Mutating a helical minibinder against a bacterial archease domain-containing protein

Target sequence: MRENCAQDNPAGGGEAGAPGRWEHFEHRADIGVRGLAASMTGAFEQAAMAMTAVITDPALVEARGRIDLHCQAPDDEILLADWLNALIFEMATRRMLFSRFEVHIDNHILDAAAWGEPVNETRHQPAVEVKGATFTELKVGQDSGGMWFAQCVVDV

Starting binder sequence: MSEEQKEAVALLQQLIDNKQEQIDGVKEKAAKEDPVKLGANLEAYGEHLGRLAYEKSEFEKLKAEVEQ

Modelled complex:
Amino acid sequence: MRENCAQDNPAGGGEAGAPGRWEHFEHRADIGVRGLAASMTGAFEQAAMAMTAVITDPALVEARGRIDLHCQAPDDEILLADWLNALIFEMATRRMLFSRFEVHIDNHILDAAAWGEPVNETRHQPAVEVKGATFTELKVGQDSGGMWFAQCVVDV
Amino acid sequence: MSEEQKEAVALLQQLIDNKQEQIDGVKEKAAKEDPVKLGANLEAYGEHLGRLAYEKSEFEKLKAEVEQ
């Protein structure tokens, strides 16, 4: 379904620097998140955008409050899962949603900033709670054109 | 407990269960890893599992606080 990818991300290309996009894919009762970009860090940022989009329209989440995150993993794929799960932990414990991300990765160590705001039930109308990023369909790599992608299934 | 408290406890339990699934998945991946590669990455696996255990523990503490 090519159009879903384009529709999911046609307006998103303006942000924080490098153009990237995100998309969802179906997986049984859960949902897959995928970030795509010219760099691996951009794909990680877009995977996080895809995850927010499972919960609410990211355009409704104001990027006002900043948090910092640090993750370390034995490979890029576990690092992606840890990145998304670190965000899930912060969303749950802070009662926040995030809509802007800056990721830096060096030798499987990730340092990042995320911006967002406290959940507003009326304005955000969250569709689901994301409970964990899983190892299902967990993949980080480049396509034949050199575009980076980062994806996995998240439990809802 | 109020209905809001019951909903929070149920969500926290799901988060705890998902954290345990993450721990189990990392352990399973390590068990299938080539031993030379596992040894080279042992610190990273340890840091990752340590973080997961910490996060699970934080969810458990929050759940206990809501249940008081």

The site combined a helical face of the target, including Asp82, Asn85 and Phe89, with strands and loops around its Pro74 and Lys131. All structures and outcomes here were computed, and none has been tested experimentally. Each step mutated the binder and was compared with the parent sequence, meaning the best design up to that point.

The first step was p.Gln14Glu/p.Leu15Gln, at two helix 1 residues that rested against target Lys131. Computed binding went down sharply. Glu14 formed a salt bridge with that lysine, but Gln15 only grazed the target. Losing leucine's nonpolar packing may have outweighed the charge pair, though the mutations were not separated.

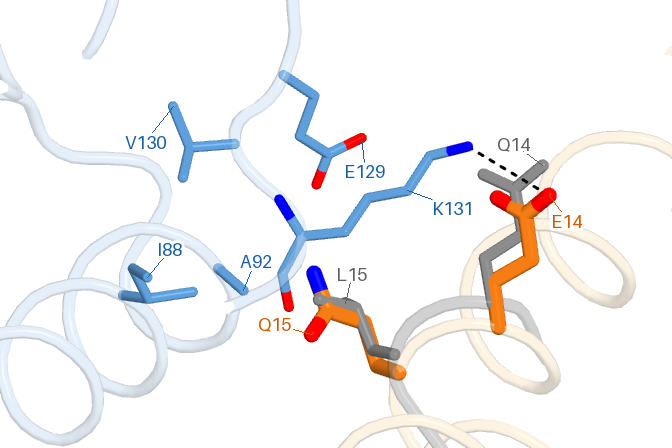
The p.Gln14Glu/p.Leu15Gln mutations near target Glu129, Val130 and Lys131, with old side chains gray, new ones orange and target residues blue. Here and below, any dashes link polar atoms that lie close in one sampled model; a bond that most other predictions lack is treated as absent in the text.

Next, p.Gln14Trp alone replaced the glutamine lying against target Lys131. The variant ranked far lower. It could not be placed reliably on the target, perhaps because the indole was too bulky there.

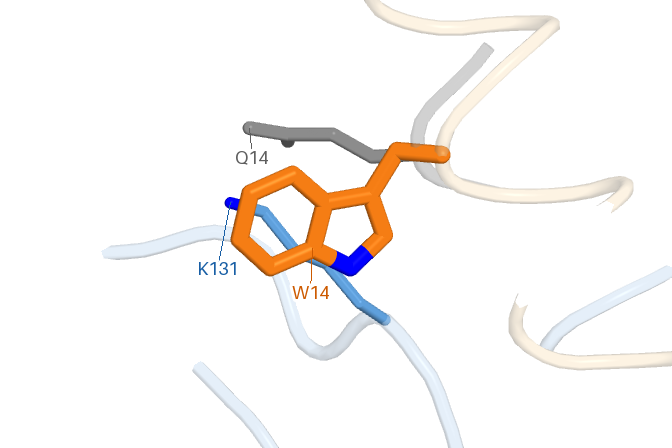
The p.Gln14Trp mutation beside target Lys131.

In helix 2, p.His48Arg replaced a histidine that touched target Ile78 and hydrogen-bonded to target Asp82. Predicted affinity decreased. Arg48 made a salt bridge to that aspartate while binder Arg51 lost its own, suggesting that the arginines competed for one partner.

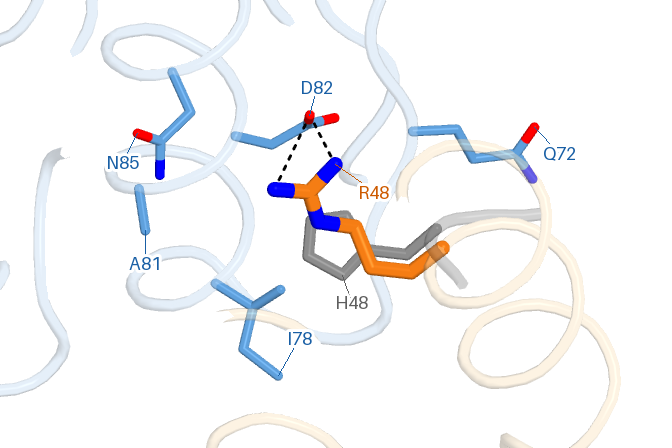
The p.His48Arg mutation with target Ile78, Asp82 and Asn85.

The pair p.Gln14Trp/p.Glu55Trp changed residues contacting target Lys131 and Phe89, respectively. The modelled interface deteriorated badly, leaving no dependable pose. Trp14 had done that by itself, so little could be learned about Trp55.

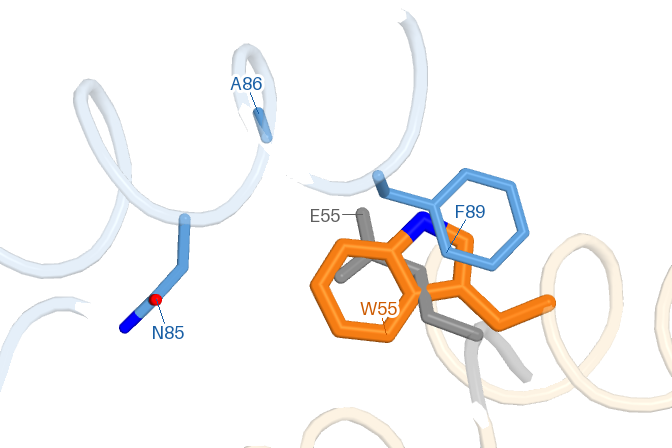
The p.Glu55Trp mutation near target Asn85, Ala86 and Phe89.

With p.Asn18Phe, the binder exchanged an asparagine that lay against target Lys131 and hydrogen-bonded to its backbone. This was computed to be unfavorable. The ring settled against target Gly132, Ala133 and Thr134, but that packing apparently did not repay the lost hydrogen bond.

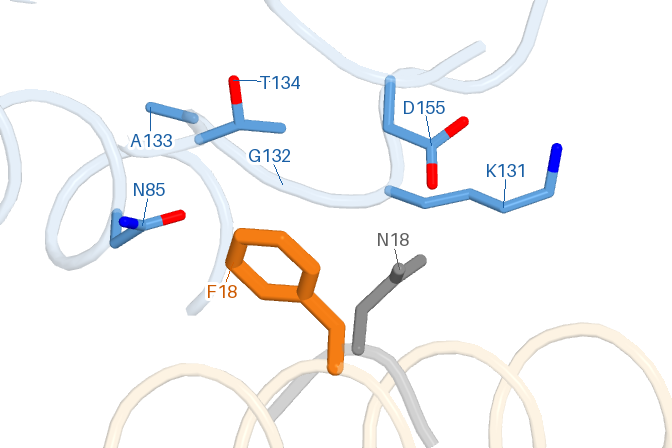
The p.Asn18Phe mutation with target Lys131 through Thr134.

In p.Lys29Arg/p.Phe59Asn, the original lysine formed a salt bridge with target Asp75 and touched target Ile78, while the phenylalanine sat against target Phe89 and Ala92. Predicted affinity fell steeply, and the binder's placement became uncertain. Losing the aromatic ring seemed the likelier cause, since arginine preserved the charge, but neither mutation was tried alone.

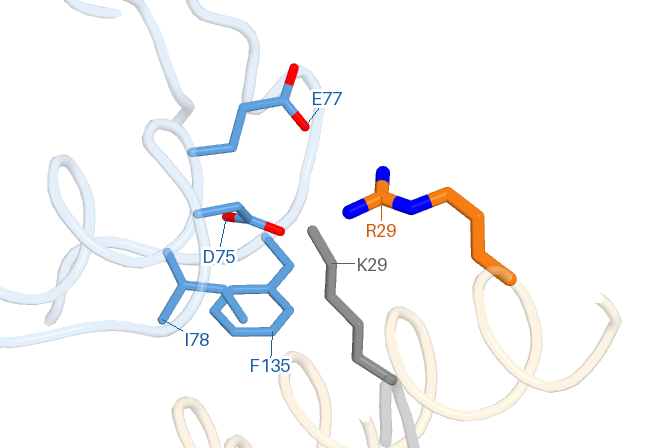
The p.Lys29Arg mutation, laid onto the earlier design's pose, near target Asp75 and Ile78.

Then came p.Lys19Arg, at a helix 1 lysine that only brushed target Asn85. Computed binding went up greatly, and this became the parent sequence. Arg19 lay against that asparagine and hydrogen-bonded to the backbone of target Lys131, while binder Asn18 and Gln22 gained hydrogen bonds to the backbone of target Ala133. The long side chain and its guanidinium group probably tied the target's helix and strand contacts together, outweighing the loss of binder His48's bond to target Asp82.

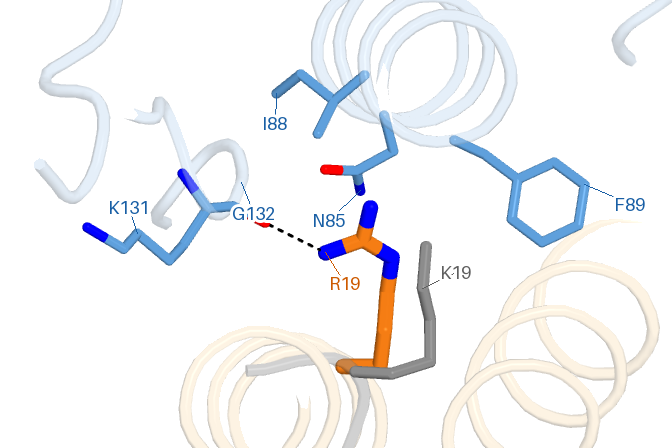
The p.Lys19Arg mutation with target Asn85, Lys131 and Gly132.

On this background, p.Gln14Trp replaced a glutamine that now also hydrogen-bonded to target Lys131. It ranked much lower than the parent sequence. The indole contacted target Glu129, Val130, Lys131 and Val156, but binder Leu11 came away from target Lys131, and binder Asn18 lost its hold on target Gly132 and Ala133. The rigid ring seemed to fit at its neighbors' expense.

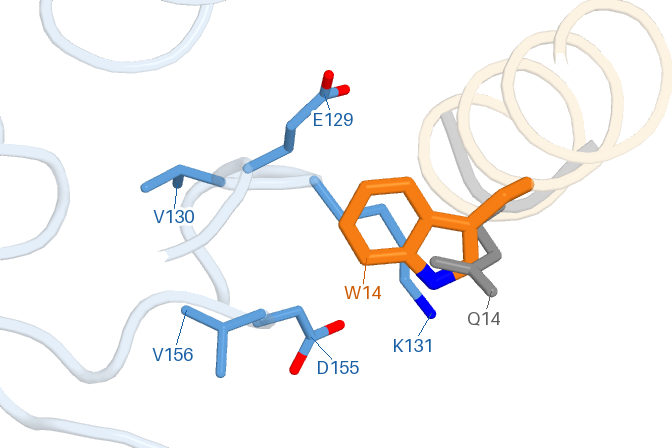
The p.Gln14Trp mutation among target Glu129, Lys131 and Val156.

The same glutamine, with its bond to target Lys131, was the subject of p.Gln14Arg. Predicted affinity was essentially unchanged, and the parent sequence stayed. Arg14 reached target Asp155 for a salt bridge and hydrogen-bonded to the backbone of target Val156. Repulsion from nearby target Lys131 may have cancelled those gains.

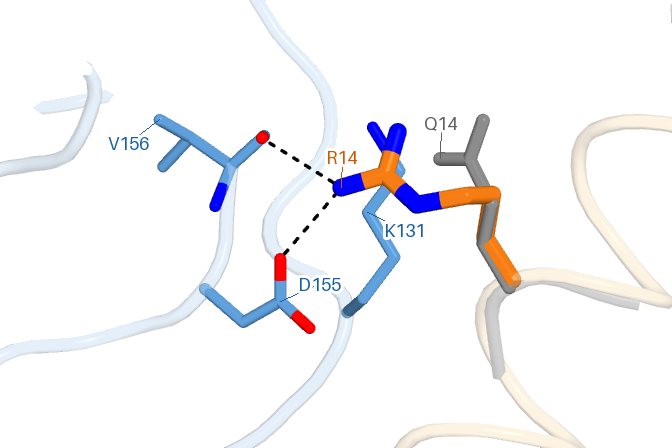
The p.Gln14Arg mutation with target Lys131, Asp155 and Val156.

The step p.Asn41Ser/p.Ala44Gln altered two helix 2 residues touching target Pro74, with the alanine also meeting target Ala73. Computed binding held about level, so neither was kept. Ser41 scarcely reached the proline, whereas Gln44 retained alanine's contacts, suggesting some tolerance for polar substitutions here.

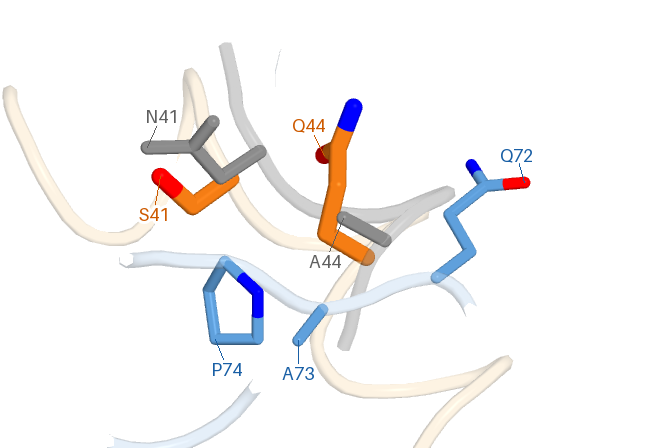
The p.Asn41Ser/p.Ala44Gln mutations beside target Gln72, Ala73 and Pro74.

Back in helix 1, p.Val26Thr replaced a valine resting on target Phe135. The modelled interface improved, and the mutation joined the parent sequence. Thr26 itself made little contact, so its own interactions did not explain the result. Elsewhere, binder Arg19 gained a hydrogen bond to the backbone of target Asn85, binder His48 recovered its bond to target Asp82, and binder Arg51 met target Cys71. The helices may have seated differently.

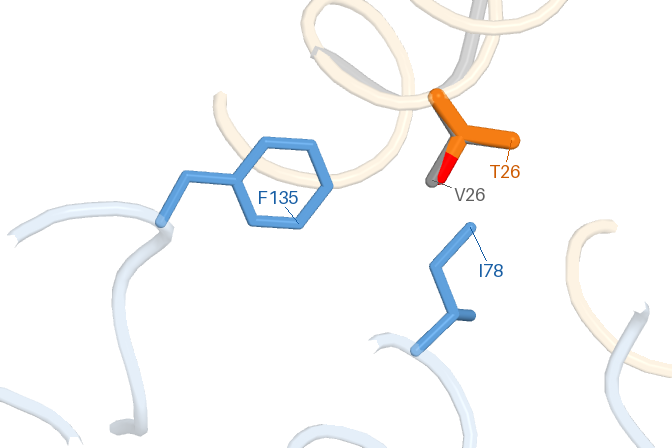
The p.Val26Thr mutation near target Ile78 and Phe135.

With p.Glu55Met, the residue changed was the glutamate lying against target Phe89. This was computed to be strongly unfavorable, and no trustworthy pose emerged. Methionine normally suits an aromatic neighbor, so the carboxylate may have mattered in a way the contacts did not reveal.

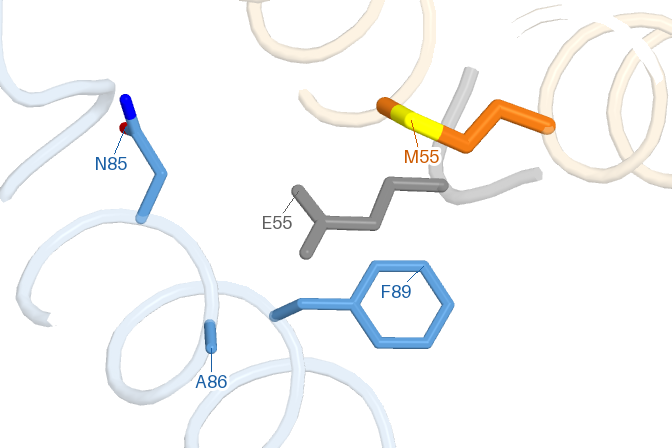
The p.Glu55Met mutation near target Asn85, Ala86 and Phe89.

Next, p.Lys29Asp reversed the charge of the lysine that paired with target Asp75 and leaned on target Ile78. Computed binding dropped a long way. Asp29 lost both interactions and merely skimmed target Phe135. A short acidic side chain was presumably a poor match for an acidic loop.

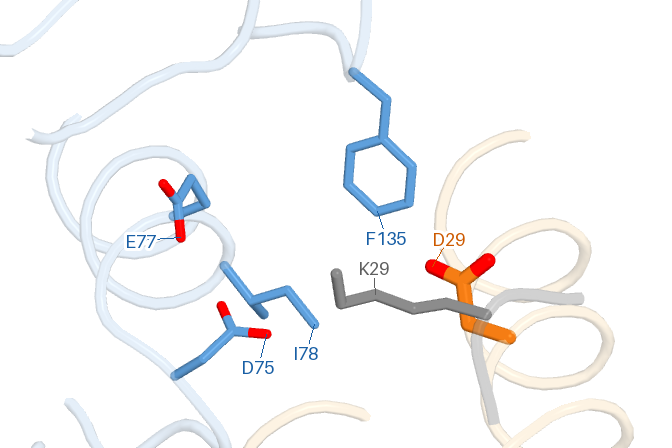
The p.Lys29Asp mutation with target Asp75, Glu77, Ile78 and Phe135.

In p.Leu11Met/p.His48Ser, the leucine had touched target Glu129 and Lys131, and the histidine had contacted target Ile78 and hydrogen-bonded to target Asp82. Predicted affinity increased, and both entered the parent sequence. Met11 touched only target Glu129. Ser48 kept the aspartate bond, met target Ala73 and formed a backbone-to-backbone hydrogen bond with target Gln72, although binder Gln22 lost its bonds to target Asn85 and Ala133. A smaller residue at 48 may have let helix 2 approach more closely, but the credit could not be divided.

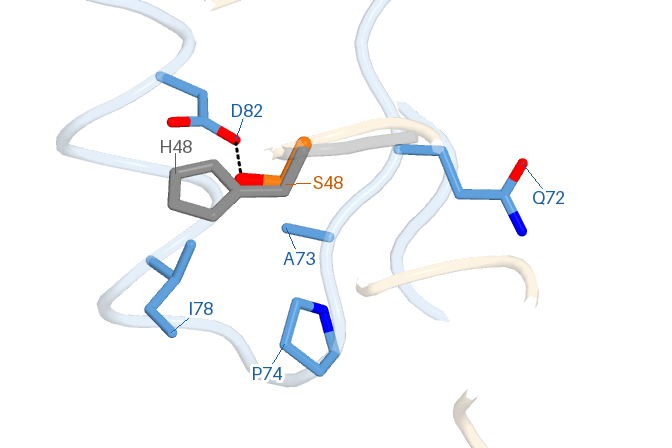
The p.His48Ser mutation with target Gln72, Ala73 and Asp82.

The pair p.Asn41Phe/p.Glu43Lys replaced an asparagine against target Pro74 and a glutamate at the fringe of target Gln72. The modelled interface deteriorated severely, with no reliable placement. Either the added bulk or the charge reversal could have been responsible.

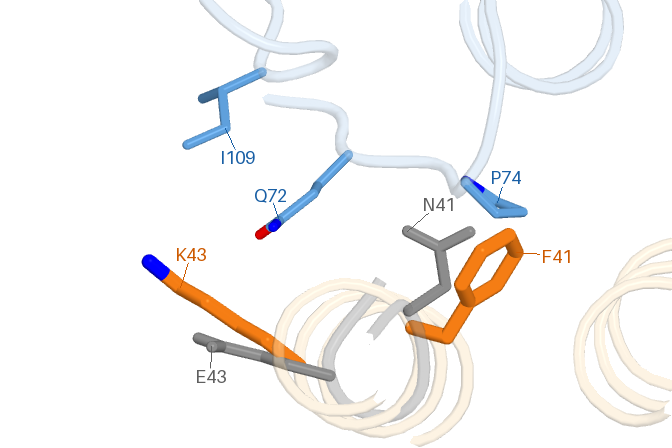
The p.Asn41Phe/p.Glu43Lys mutations near target Gln72, Pro74 and Ile109.

In p.Tyr45Leu/p.Glu55Leu, the original residues lay against target Pro74 and Phe89, respectively. The variant ranked far lower and lacked a credible pose. This echoed methionine at 55, although losing the tyrosine ring's contact with proline could also have contributed.

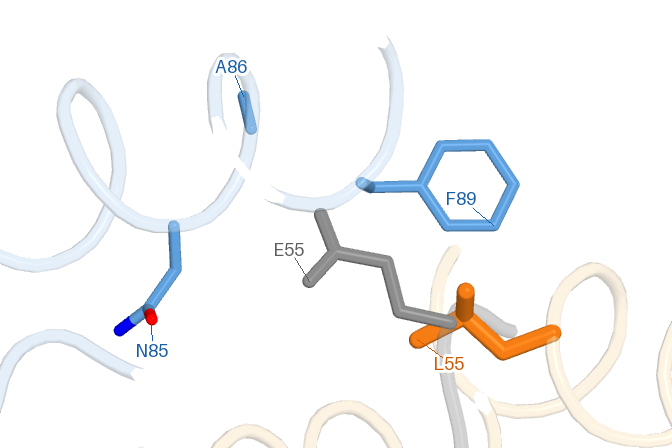
The p.Glu55Leu mutation near target Asn85, Ala86 and Phe89.

The best design overall carried p.Leu11Met/p.Lys19Arg/p.Val26Thr/p.His48Ser. It ranked far higher than the starting binder, and its interface was modelled with confidence.

Final binder sequence: MSEEQKEAVAMLQQLIDNRQEQIDGTKEKAAKEDPVKLGANLEAYGESLGRLAYEKSEFEKLKAEVEQ

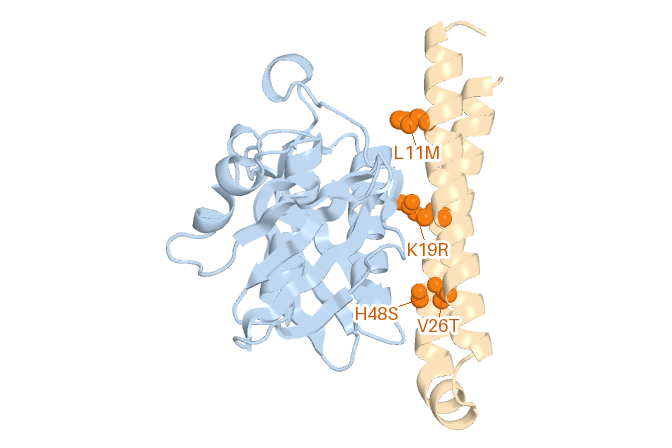
The whole final complex, with the target pale blue, the binder pale orange and side chains that differ from the start as orange spheres.

Taken together, the predictions favored hydrogen bonds to the target's backbone around Lys131 and Ala133, supplied by arginine at binder position 19 and asparagine at 18. They preferred a flexible polar residue, glutamine or arginine, at binder position 14, lysine at 29 opposite target Asp75, and threonine over valine at 26. Serine at binder position 48, tested only alongside Met11, suited target Asp82 and Gln72. Binder Glu55 looked worth keeping against target Phe89, as did binder Leu15, Tyr45 and Phe59, though those three were changed only in pairs.

The predictions argued against large aromatics at binder positions 14 and 18, an acid at 29, arginine at 48 and hydrophobic replacements at 55. A new salt bridge was not enough to raise computed binding when it came with nearby repulsion or cost an existing interaction.